The target is a cupin domain-containing protein from Rhodospirillales, annotated as an (S)-ureidoglycine aminohydrolase.

Target sequence: MIKRLVNAGGLPSADLEDWGKVAVPIGEPVAQLRGTSPTEKGKEPDFGIWECSPGKWQRQIKNAEFAHFVAGRCTFHAENGQVIDISAGDALYFPANSMGVWEIHETVRKTYILLP

The binder is a nanobody, numbered sequentially along its chain, and it starts as: EVQLVESGGRLVRTGGSLRLSCAASGFTFSDAVFGWFRQAPGKEREVVAAILWGGSLTWHADSVKGRFTISRDNAKNTVYLQMNSLKPEDTAVYYCAAVDTNFESPGDYEYWGQGTQVTVSS

The site on the target spans strands and loops, chiefly W19 to P25 and W57 to N63, along with W50. The binder's CDR3 reaches both stretches, while its CDR2 lies against target V24, P25, Q58, Q60 and K62. Every structure here, and every gain, loss or tie, is computed rather than measured. Each step makes its swaps in the binder, starting from the best design so far.

Is D31->L + F103->N predicted to enhance binding? No, it is predicted to reduce it. In the starting binder, D31 in CDR1 rests against target K62, and F103 in CDR3 against target A23. The variant has no reliable pose, so we can only infer that losing an acid beside lysine, or a nonpolar ring over alanine, is costly. The starting design stays.

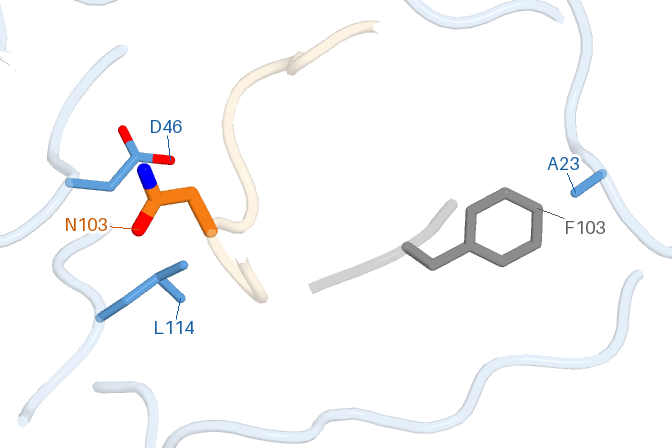
F103->N near target A23, D46 and L114, laid onto the earlier pose, with the old side chain gray, the new one orange and target residues blue. Here and below, any dashes link polar atoms that lie close in one sampled model; only those that persist from model to model count as bonds in the text.

Would L57->I + P106->V bind better or worse than the best design so far? Better, by prediction, and both swaps carry forward. Binder position 57 in CDR2 still meets target Q58, and 106 in CDR3 still meets target A23, so the contacts do not explain the gain. Valine frees the backbone from proline's ring and supplies an NH, which may suit the neighboring target strand.

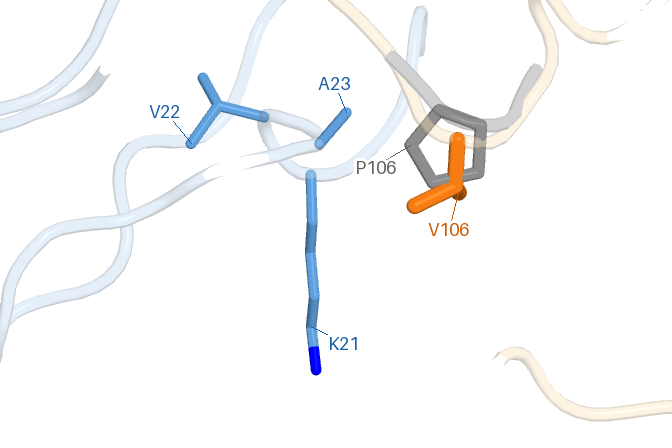
P106->V beside target K21, V22 and A23.

Does W59->Y + E104->L represent an improvement? No, a predicted regression, and it is dropped. Binder E104 in CDR3 pairs its backbone with target A23 and hydrogen-bonds to target W50. Leucine's side chain cannot accept that bond, and in a shifted pose it lies among target W50, I61, Y112 and L114, with a backbone bond to D46. Binder F103 and V106 leave target A23, while the smaller ring at CDR2 position 59 keeps target V24 but loses P25. Either swap could contribute.

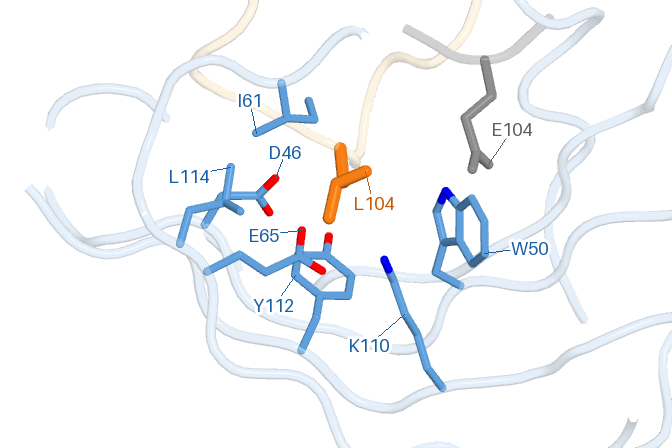
E104->L among target D46, W50, I61, Y112 and L114, with the old binder laid onto the new pose.

Consider V33->S + F103->L. Does it raise, lower or preserve predicted binding? It raises it greatly, and both swaps are kept. Binder V33 in CDR1 has no lasting contact, whereas serine brings a small polar group to the edge of target Q60. Binder L103 retains phenylalanine's contact with target A23 and its backbone bond to Q60, though binder V106 slips off A23. The smaller side chains may let the loops seat better, but these modest contact changes leave the size of the gain unexplained.

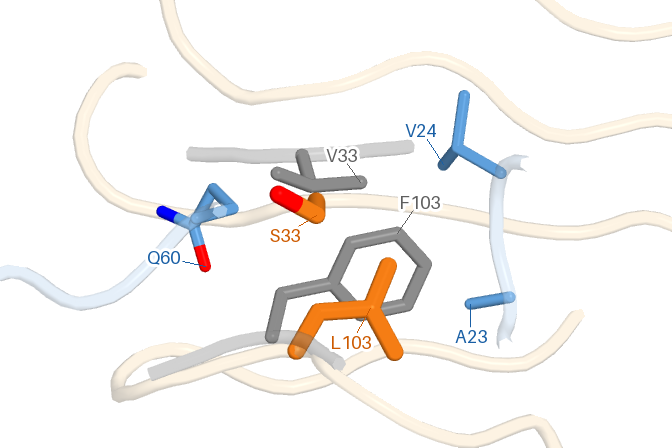
F103->L and V33->S with target A23, V24 and Q60.

Does W59->R + N102->L hurt or help? It hurts predicted binding badly, leaves no dependable pose and is discarded. Binder N102 in CDR3 lies against target I61 and hydrogen-bonds to N63 and the K62 backbone, bonds that a leucine side chain cannot make. Arginine at binder 59 also puts a charge where tryptophan covers the nonpolar target V24 and P25. Both losses plausibly matter.

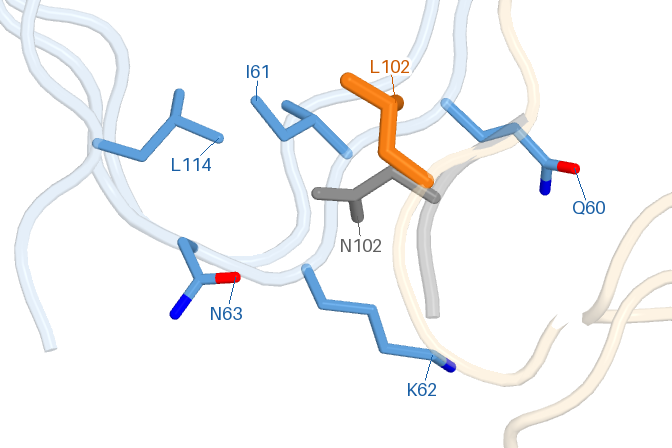
N102->L beside target I61, K62 and N63.

Does S33->D + D100->E + T101->V enhance binding in the model? No, it reduces it sharply, and none of the swaps is kept. Binder D33 still grazes target Q60. In CDR3, E100 keeps a backbone bond to target K62, and V101 brushes target N63 instead of K62. Nearby, binder N102 loses its bond to target N63, and binder E104 trades target I61 for L33 and W50, suggesting that the swaps disturb their neighbors.

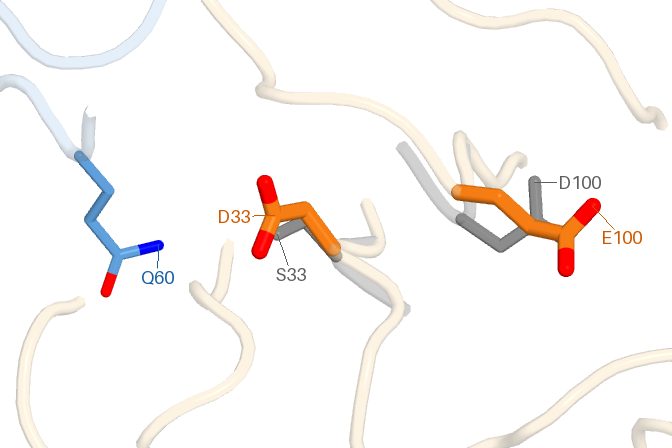
S33->D and D100->E with target Q60.

Would W53->K + G54->S + G107->N bind better or worse? The prediction is better, and all three carry forward. In CDR2, W53 spreads over target Q60, K62 and M99, while lysine keeps Q60 and adds a hydrogen bond to target N97. In CDR3, asparagine turns glycine's faint contact with target W19 into a hydrogen bond to its backbone. Binder 54 makes no regular contact either way. The new bonds may outweigh the backbone bonds to target K62 that binder D31 and D100 lose.

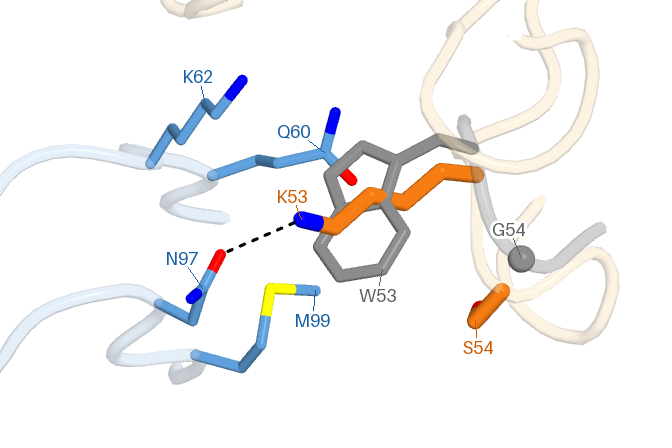
W53->K and G54->S near target Q60, K62, N97 and M99.

Is S33->D + Y109->F an improvement? No, a large predicted regression, so it is set aside. Binder S33 by now hydrogen-bonds to target Q60, and aspartate loses that bond. The bonds from binder L103 to target Q60 and from binder N102 to target N63 also go, although residues further along CDR3 gain contacts, including a salt bridge from E104 to target R59. Binder 109 stays out of steady contact, so suspicion falls on aspartate at 33, now seen in two poor variants.

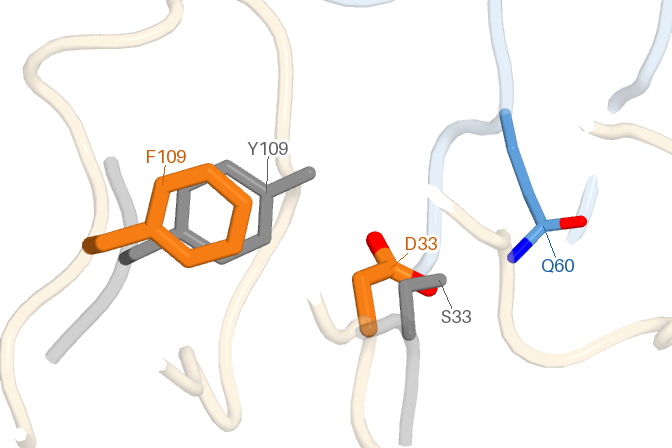
S33->D and Y109->F with target Q60.

Consider N102->S + L103->R + V106->D. Does it raise, lower or preserve binding? It lowers predicted binding steeply and is not kept. No trustworthy pose emerges, but the old CDR3 contacts suggest reasons. Serine may be too short for asparagine's bonds to target K62 and N63, and charged groups replace the nonpolar side chains resting on target A23 and K21.

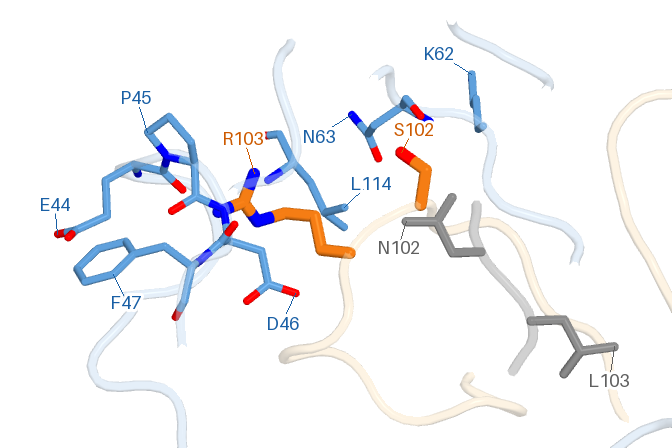
L103->R and N102->S laid onto the earlier pose, near target D46, K62, N63 and L114.

Does N107->Y + E110->S hurt or help? It hurts predicted binding severely, and the best design so far stands. In CDR3, N107 bonds to the backbone of target W19, while E110 only skims target K41. The variant cannot be placed with confidence, but trading a compact, bonded amide for a bulky ring seems the likelier cause.

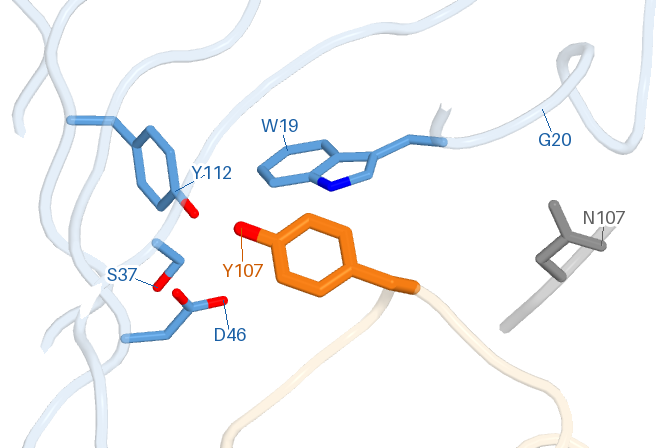
N107->Y laid onto the earlier pose, near target W19, G20 and S37.

Is A50->V + E110->L expected to enhance binding? No, binding is about unaltered, and the swaps are not adopted. Binder 50 in CDR2 stays at the fringe of target V24 and A23 despite its added bulk. Leucine at binder 110 gives up a faint contact with target K41, which suggests that the acid there contributes little.

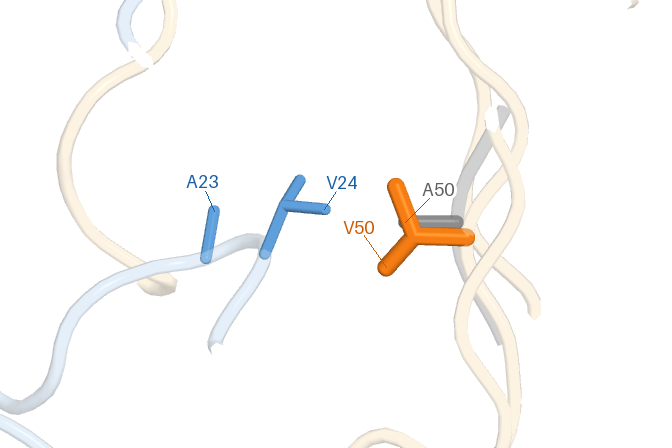
A50->V beside target A23 and V24.

Would N102->D + S105->G + V106->P bind better or worse? Far worse, by prediction, with no reliable pose, so it is dropped. Each swap removes a hydrogen-bond donor from CDR3: the amide facing target K62 and N63, the hydroxyl bonded to the target W19 backbone, and the backbone NH where valine now pairs with target K21. Together these losses probably loosen the loop's hold.

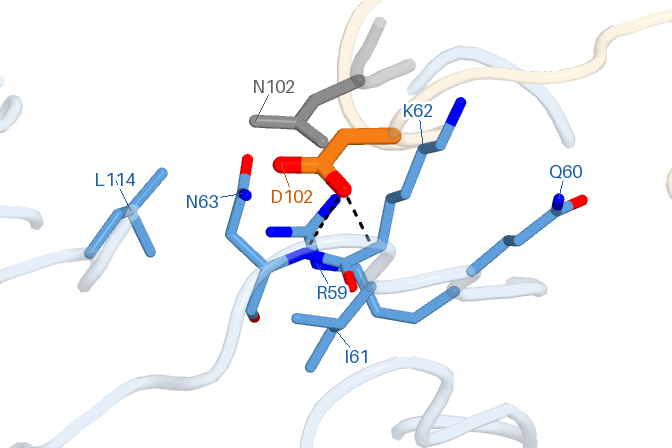
N102->D near target Q60, I61, K62 and N63.

Does S33->A + V106->P represent an improvement? No, a computed regression, and neither swap stays. Alanine lacks the hydroxyl that bonds to target Q60. Proline sits against target K21 and A23 but loses the backbone pairing with K21, and binder N107 lets go of target W19. New contacts from binder D31 to target Q60 and binder K53 to target M99 apparently do not compensate.

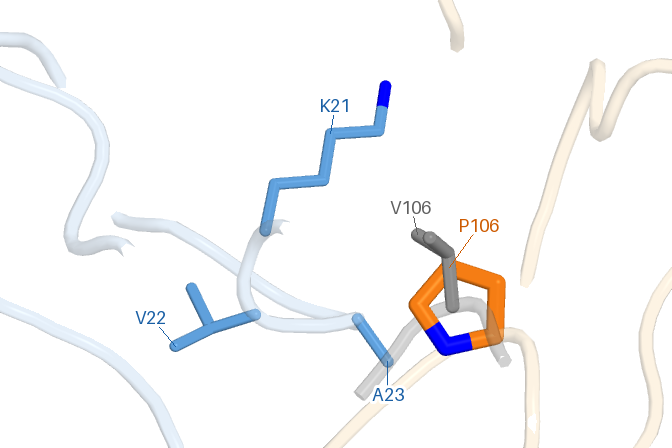
V106->P beside target K21, V22 and A23.

Consider T101->A + S105->D + E110->I. Does it raise, lower or preserve predicted binding? It lowers it greatly, yields no convincing pose and is discarded. Of these CDR3 residues, T101 and E110 only brush target K62 and K41 respectively, whereas S105 bonds to the target W19 backbone. Aspartate there is the likeliest problem, since it would face a backbone carbonyl with a negative charge and no hydrogen to donate.

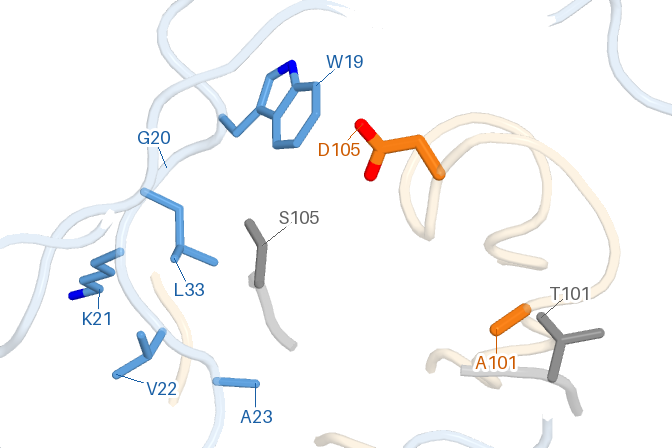
S105->D and T101->A laid onto the earlier pose, with target W19, G20, K21 and L33.

Does K53->Y + T101->G hurt or help? Neither, as predicted binding is about the same, so the best design so far remains. Tyrosine keeps lysine's contact with target Q60 and its bond to N97, and also reaches K62, which binder 101 still only grazes. Binder S54 gains a bond to target Q60 as binder S33 and L103 lose theirs, so gains and losses may cancel.

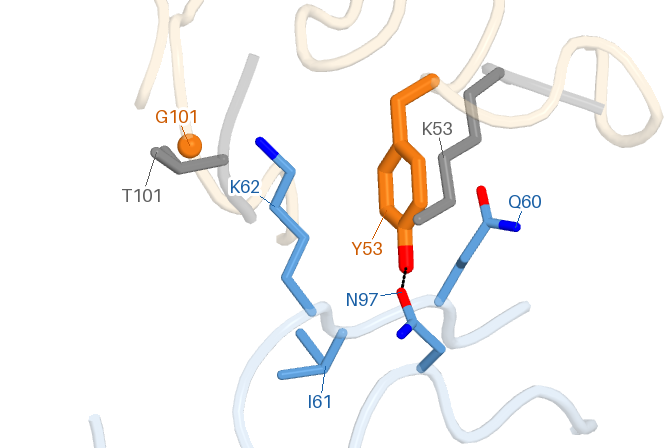
K53->Y and T101->G with target Q60, K62 and N97.

Is S33->F + L52->E + E104->K predicted to enhance binding? No, it reduces it heavily and is not kept. Phenylalanine gains contact with target Q60, K62 and M99 but forfeits serine's hydrogen bond. In CDR2, glutamate gives up most of leucine's fit against target V24, Q58 and Q60. Lysine forms a salt bridge with target D46 but leaves W50 and W57. The new contacts seem poor substitutes for the old.

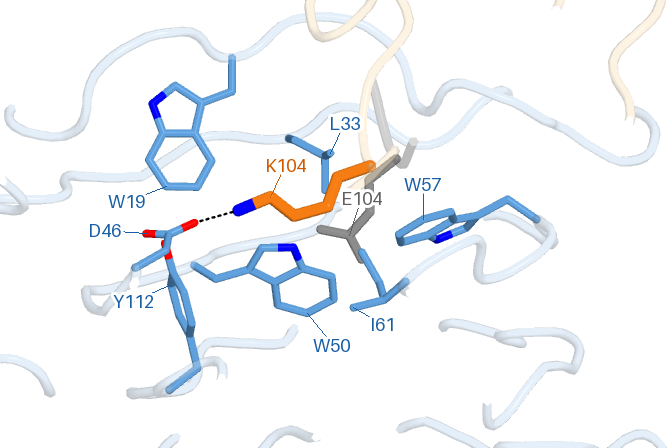
E104->K among target D46, W50, W57 and I61.

Would N102->D + V106->P bind better or worse? Far worse in the prediction, with no dependable pose, and it is dropped. Keeping binder S105 therefore does not rescue this pair. Proline again removes the NH available to target K21, but other designs with it still find a pose. That points, by inference, to aspartate, which cannot donate a bond to the target K62 backbone.

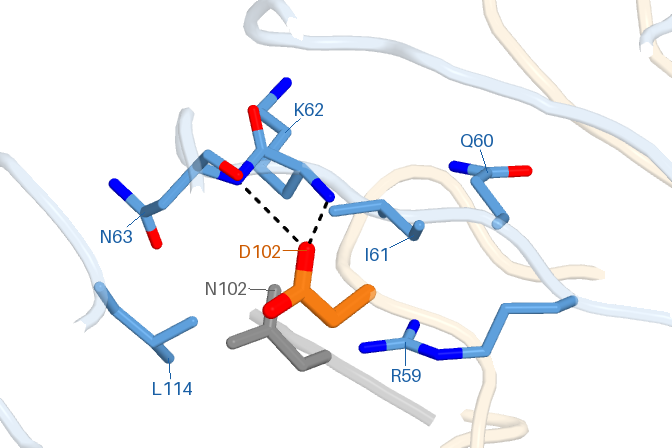
N102->D with target I61, K62, N63 and L114.

The best design overall carries V33->S + W53->K + G54->S + L57->I + F103->L + P106->V + G107->N. It is predicted to bind far better than the start, and its modelled interface is confident.

Its sequence is: EVQLVESGGRLVRTGGSLRLSCAASGFTFSDASFGWFRQAPGKEREVVAAILKSGSITWHADSVKGRFTISRDNAKNTVYLQMNSLKPEDTAVYYCAAVDTNLESVNDYEYWGQGTQVTVSS

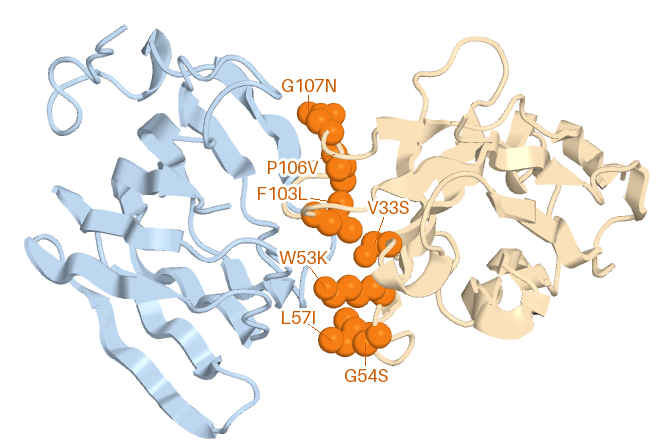
The whole final complex, with the target pale blue, the binder pale orange and side chains that differ from the start as orange spheres.

Against this target, the predictions favor a binder whose CDR3 positions 102 to 107 form a run of hydrogen bonds, many to the target's backbone. That means asparagine at 102 for target K62 and N63, leucine at 103 against A23, and glutamate at 104 for W50. Serine at 105 and asparagine at 107 serve the target W19 backbone, while valine at 106 pairs with target K21.

Around that loop, they favor a small hydroxyl at binder 33 for target Q60, and nonpolar side chains at binder 52, 57 and 59 over target V24, P25 and Q58. Binder 53 appears to accept lysine or tyrosine, both able to bond to target N97, and binder 50, 101 and 110 show some tolerance. Because the swaps come in groups, each single preference is an inference. The predictions weigh against aspartate at binder 33, 102 or 105, a return to proline at 106, a bulky ring at 107, replacing E104 with leucine or lysine, and charges in place of the nonpolar contacts at 52, 59, 103 and 106.